The target is a peroxiredoxin from Acidobacteriota: MVFFGMQKLKRMAIALTIASSFGVLTSEVAHAQQNVHAVIVAKADRKPAPHFDLVAADGKTVQVSNYRGKVVLLNFWATKCGGCILEIPSFMELQQTYGKNGFTAVGISADIPYEGLKSPDEAWGLVRPFMASHKLNYPILMGDDKVVDAYGFPSYPATYLIDRSGKIAATYVGVVSKDDVEANIKILLAEH

The starting binder is a nanobody, numbered sequentially: EVQLVESGGGVVQPGGSLRLSCVASRITVRPNMMAWYRQTPGNQRDWLATILPGGRIKYADSVKGRFTVSRDNAKNTVYLQMNSLRPEDTALYYCRDDDNGYWGQGTLVTVSS

In silico complex, binder last:
Amino acid sequence: MVFFGMQKLKRMAIALTIASSFGVLTSEVAHAQQNVHAVIVAKADRKPAPHFDLVAADGKTVQVSNYRGKVVLLNFWATKCGGCILEIPSFMELQQTYGKNGFTAVGISADIPYEGLKSPDEAWGLVRPFMASHKLNYPILMGDDKVVDAYGFPSYPATYLIDRSGKIAATYVGVVSKDDVEANIKILLAEH
Amino acid sequence: EVQLVESGGGVVQPGGSLRLSCVASRITVRPNMMAWYRQTPGNQRDWLATILPGGRIKYADSVKGRFTVSRDNAKNTVYLQMNSLRPEDTALYYCRDDDNGYWGQGTLVTVSS
Repeated sequence: MVFFGMQKLKRMAIALTIASSFGVLTSEVAHAQQNVHAVIVAKADRKPAPHFDLVAADGKTVQVSNYRGKVVLLNFWATKCGGCILEIPSFMELQQTYGKNGFTAVGISADIPYEGLKSPDEAWGLVRPFMASHKLNYPILMGDDKVVDAYGFPSYPATYLIDRSGKIAATYVGVVSKDDVEANIKILLAEH
Repeated sequence: EVQLVESGGGVVQPGGSLRLSCVASRITVRPNMMAWYRQTPGNQRDWLATILPGGRIKYADSVKGRFTVSRDNAKNTVYLQMNSLRPEDTALYYCRDDDNGYWGQGTLVTVSS
């Protein structure tokens, strides 16, 4: 049962961004959330993704190095984070489209730091039912304060594109523009 | 309509302190991720701090140790305590509901001798 995003304000747009196919920011910018864009970092300037060693829903341990050779969309999210939930359908579509072609999405649950939970078992109690009811089609790993601090993002959701060599190529803080992240995924898939 | 109303801005000398308030209506501050930003003319808004639903707070390096965020759920209010203010802290300060993307109108802080 489920109430996310309770009452969205229907008309508050602040056009802090511009542009997309709708064109132009206007002065009537109401205070509304805008989907975020990111520019790919030049290959020579990319930095290694911080290491992690986290437990997946099936109990197996997964390291960031397990994904070398793949383009990874690494998403920090929480079950009670409304903006996080808004972008999940986009990531499921990307996983379905590109998941057999050298790409994977990976979700890191930050339910522990987000809610102030006391244990991974408590967090899995929220995350597993969410995964089942939304039929998530990509791996979910249990995060903690350590991995959240290592990546150092200011707010949720946060999403990183990691190239095939394990380096961060783009960072999104906020609800991702699917078209923007898809274009960047295609660029990264075409490298090497 | 959802409203976030900042107050407590004003003029203060370097080294002084101010406490900003952000009162929310039509949303509650506890279940939401709430944040403070500031903006100087001609620049994008800079993130300062975020308070998570569980009470954990993240700070930008530029304000860590000088600024403190707190939340009073009974008053539906988030606060920014600003200490050791510098001329570089002069800006329009905004409260934001980072979950839903709502901004306040801002409150002006001027730090000058």

The site centers on target Tyr114 and a loop running from Phe153 to Tyr156. Binder Met33 and Leu52 lie against both tyrosines, while CDR2 hydrogen-bonds to the target backbone and pairs its Arg56 with target Asp145. From CDR3, Asp98 and Asp99 bond to target Ser155 and Tyr114, respectively. All structures and binding outcomes here are computational estimates, not measurements. Each trial is compared with the best design so far, called the reference.

The first trial puts leucine in place of Arg56 and glutamate in place of Gly101, and ranks worse. Leucine cannot keep the salt bridge to target Asp145, and glutamate adds charge where glycine grazed target His31 and Gln33. The variant has no reliable pose, so the cause is unclear.

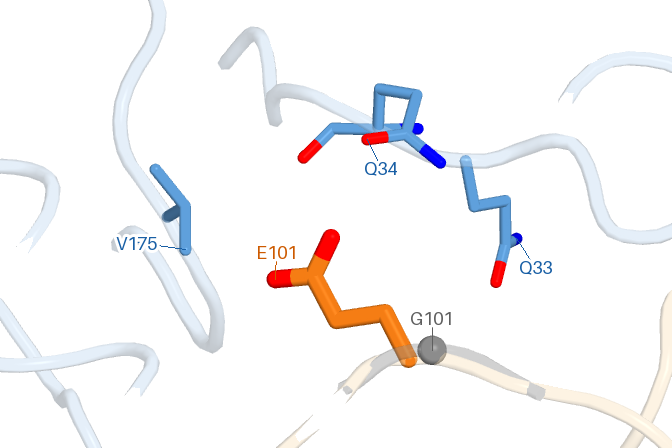
Glutamate in place of Gly101 near target Gln33, Gln34 and Val175, with the old side chain gray, the new one orange and target residues blue. In every panel, a dashed line is a polar contact in that particular model; only those that persist from model to model count as bonds in the text.

With isoleucine in place of Thr28 and asparagine in place of Asp99, the binder is predicted to bind more tightly. Position 28, in CDR1, makes no lasting contact either way. In a shifted pose, the neutral Asn99 keeps the bond to target Tyr114, touches Cys81 and bonds to the Gly82 backbone. This pair becomes the reference.

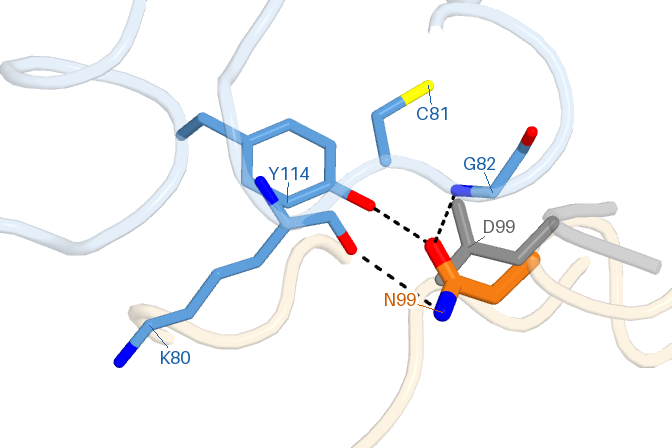
Asparagine in place of Asp99, with target Cys81, Gly82 and Tyr114.

Next come asparagine in place of Asp98 and glycine in place of Asn100, and the modelled interaction gets stronger. As the binder shifts, residue 98 trades target Ser155 for Tyr114 and a backbone-to-backbone bond with Gly83, while binder Asn99 releases Cys81 and Tyr114. Gly100 only skims the target. Both mutations are kept, their contributions unseparated.

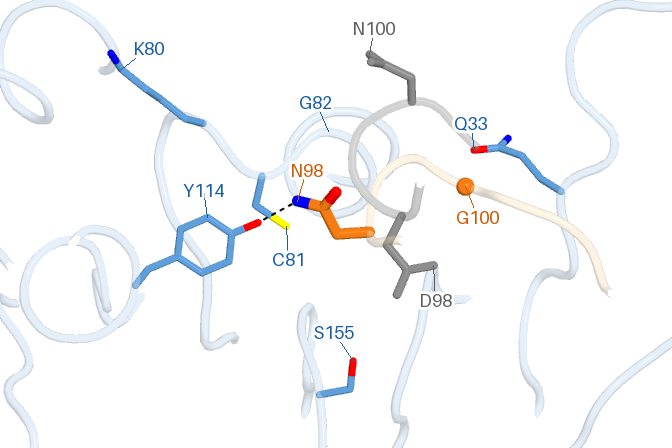
Asparagine in place of Asp98 and glycine in place of Asn100, with target Gln33, Tyr114 and Ser155.

Glutamine in place of Asn98 is expected to reduce affinity. The pose moves, and the residue exchanges its bonds with target Gly83 and Tyr114 for a bond to Ser155. Both side chains are amides, so the extra methylene probably spoils the fit. Asn98 stays.

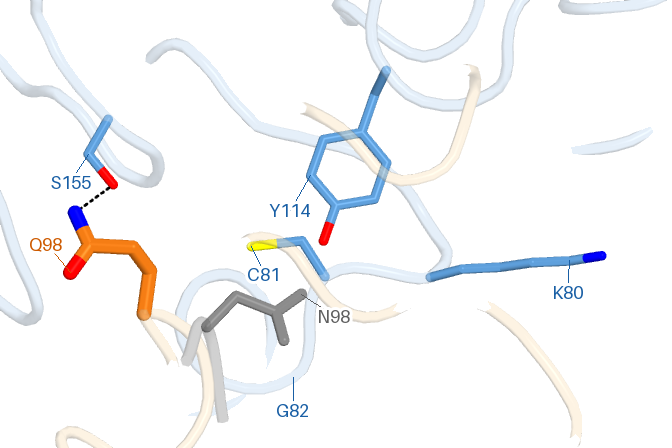
Glutamine in place of Asn98, with target Gly82, Tyr114 and Ser155.

Glutamine in place of binder Met33, in CDR1, is expected to enhance affinity. It still lies against target Tyr114 and Tyr156, but also hydrogen-bonds to the Tyr156 backbone. The amide seems to supply a polar partner that methionine cannot, at a similar size. In the adjusted pose, binder Thr50 also meets target Ser155. The mutation joins the reference.

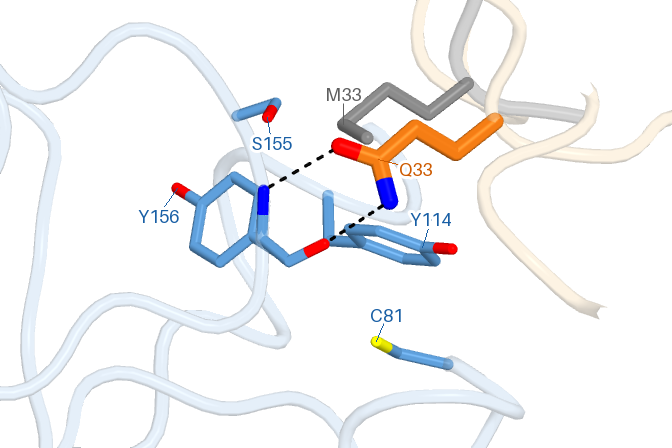
Glutamine in place of binder Met33, with target Tyr114, Ser155 and Tyr156.

A trial of valine in place of Thr50 and proline in place of Gly100 ranks worse. Valine resembles threonine in shape but lacks its hydroxyl, and the bond to the target Pro154 backbone disappears. Proline, which restricts the loop, touches the target only lightly. The binder moves, and its Arg56 loses a salt bridge to target Asp149. Neither mutation is kept.

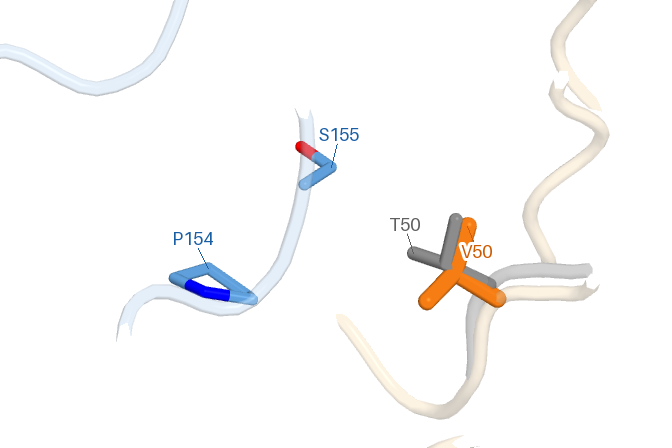
Valine in place of Thr50, with target Pro154 and Ser155.

Tryptophan in place of Asn99, with leucine in place of Tyr102, is predicted to bind more tightly. Asparagine bonded to the backbone of target Gly82 and Gly83. Tryptophan instead rests on Gly82 and Leu86, where glycine plausibly leaves room for a broad ring, and its backbone bonds to target Gln33. Leu102 settles against target Ala32 and Gln34, whereas tyrosine merely brushed Val29. The repositioned design becomes the reference.

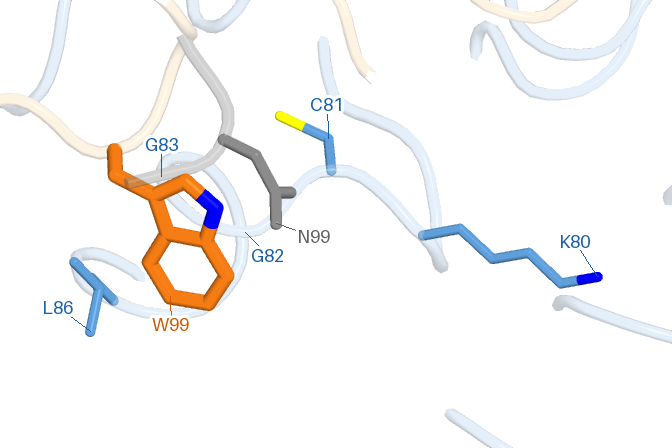
Tryptophan in place of Asn99, with target Gly82, Gly83 and Leu86.

Methionine in place of binder Gln33 and asparagine in place of Gly100 make the modelled interaction much weaker. Methionine preserves the packing but not the bond to target Tyr156. Gly100 in the reference bonds backbone to backbone with target Gln34, and asparagine loses this, perhaps because the loop now needs glycine's flexibility.

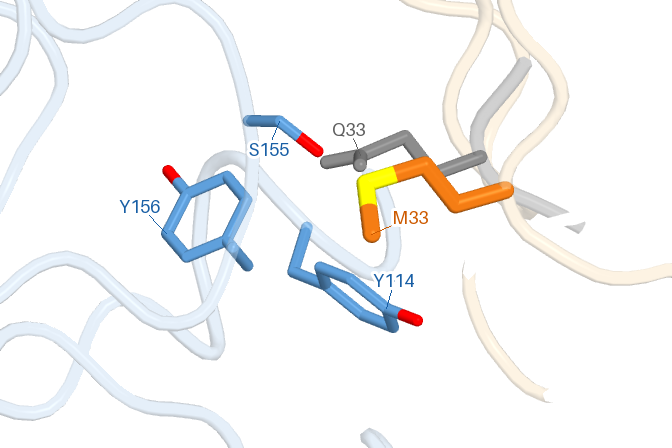
Methionine in place of binder Gln33, with target Tyr114, Ser155 and Tyr156.

Methionine in place of binder Gln33, this time with aspartate in place of Trp99, ranks far worse. The bond to target Tyr156 again goes. In a shifted pose, the small, charged aspartate bonds to target Tyr114 but abandons the packing on Gly82 and Leu86.

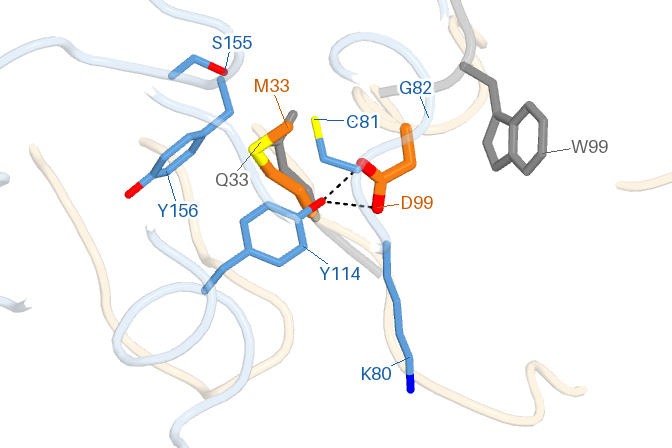
Aspartate in place of Trp99 and methionine in place of Gln33, with the old binder overlaid on the new pose near target Gly82, Tyr114 and Tyr156.

With tyrosine in place of Arg30 and leucine in place of Gly100, the design is expected to be a much weaker binder. Arg30, in CDR1, lay against target Lys80 despite their like charges and formed a salt bridge with Glu115. That pairing and the backbone bond to target Gln34 both vanish as the binder shifts, and neither replacement finds a stable contact.

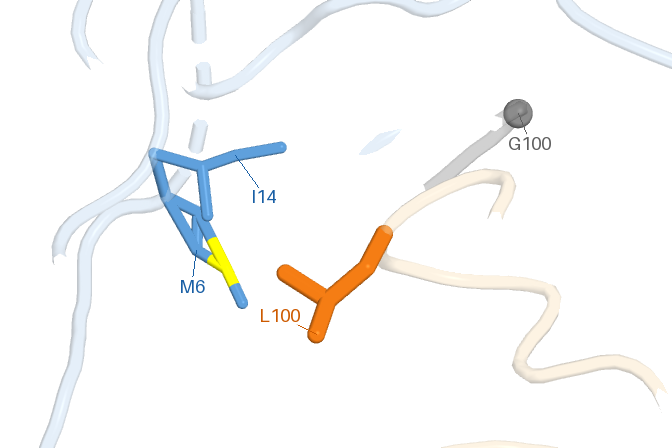
Leucine in place of Gly100, with the old binder overlaid on the new pose near target Met6 and Ile14.

Threonine in place of Trp99, together with histidine in place of Gly100, is predicted to bind far more weakly. The pose changes, and both residues only graze the target. They lose the packing on target Gly82 and Leu86 and the bonds to target Gln33 and Gln34, which probably loosens CDR3.

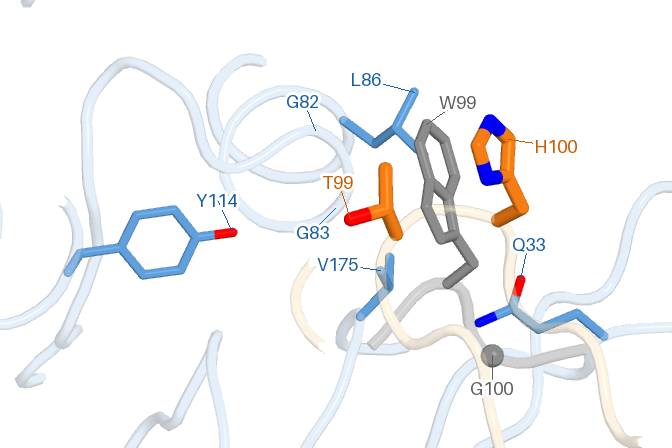
Threonine in place of Trp99 and histidine in place of Gly100, with target Gln33, Gly82 and Leu86.

Glycine in place of Arg96 and tyrosine in place of Trp99 are expected to reduce affinity sharply. Tyrosine retains the bond to target Gln33 and covers Gly82 and Gly83, but misses Leu86. The binder shifts, and its Asn98 releases target Cys81 and Gly83. Arg96 hardly touched the target, yet may have supported CDR3, so the smaller ring need not be the cause.

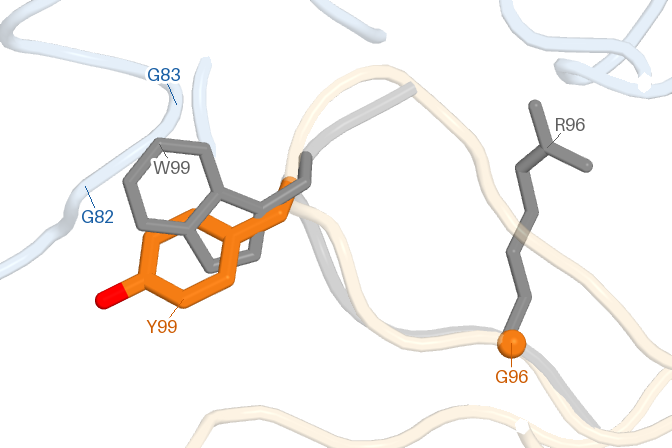
Glycine in place of Arg96 and tyrosine in place of Trp99, with the old binder overlaid on the new pose near target Gly82 and Gly83.

Valine in place of binder Gln33, with tryptophan in place of Lys58, ranks much worse. Valine cannot offer a side-chain bond to target Tyr156, and tryptophan replaces a flexible amine that bonded to the backbone of target Gly152 and Phe153. No dependable pose emerges to show which matters more.

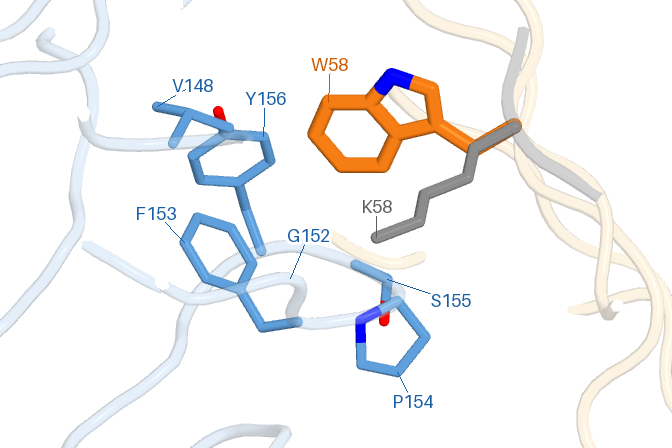
Tryptophan in place of Lys58, overlaid on the earlier pose beside target Gly152, Phe153 and Pro154.

The modelled interaction gets far weaker with threonine in place of Arg30 and methionine in place of binder Gln33. Methionine still packs on the target tyrosines, but the salt bridge to Glu115 and the bond to the Tyr156 backbone are gone, suggesting that packing alone is insufficient here.

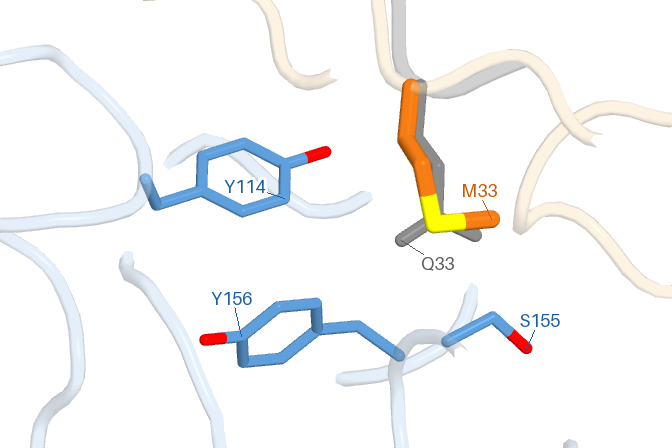
Methionine in place of binder Gln33, with target Tyr114, Ser155 and Tyr156.

Glutamate in place of Gly54 and serine in place of Trp99 give a design predicted to bind much more weakly. Gly54, in CDR2, bonded backbone to backbone with target Tyr114. Glutamate instead lies against target Glu115, where like charges may repel. Serine scarcely reaches the surface that tryptophan covered.

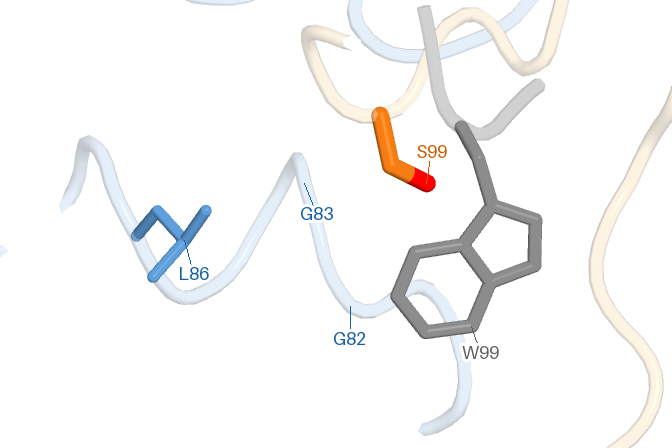
Serine in place of Trp99, with target Gly82, Gly83 and Leu86.

The best design is therefore the reference from the seventh trial, carrying Ile28, Gln33, Asn98, Trp99, Gly100 and Leu102. It ranks far better than the start, and its interface is predicted with confidence.

Its sequence is: EVQLVESGGGVVQPGGSLRLSCVASRIIVRPNQMAWYRQTPGNQRDWLATILPGGRIKYADSVKGRFTVSRDNAKNTVYLQMNSLRPEDTALYYCRDNWGGLWGQGTLVTVSS

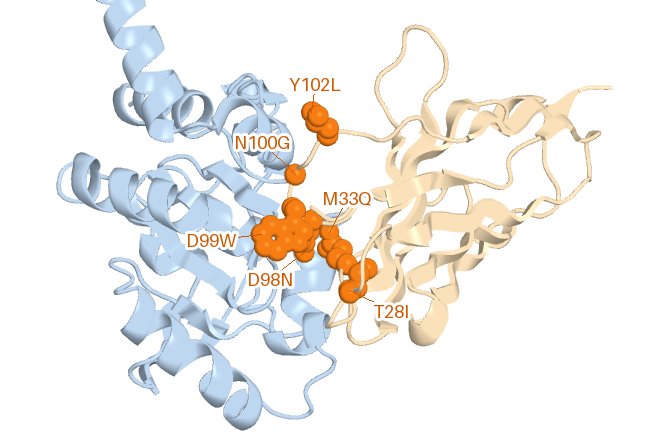
The final complex, with the target pale blue, the binder pale orange and side chains that differ from the start as orange spheres.

The predictions favor a binder that packs around target Tyr114 and Tyr156 while satisfying nearby backbone groups. The clearest preferences, each tested alone, are glutamine over methionine at binder position 33 and asparagine over glutamine at 98. Paired mutations suggest a large aromatic at 99 against target Gly82 and Leu86, glycine at 100 beside target Gln34, and leucine at 102 against target Ala32.

They also favor keeping the binder's Thr50 hydroxyl, Lys58 amine and Gly54 for backbone bonds, and its Arg30 and Arg56 opposite the target's acidic residues. The changes to avoid are those that trade these polar contacts for hydrophobic packing, shrink position 99, enlarge position 100 or bring negative charge next to target Glu115.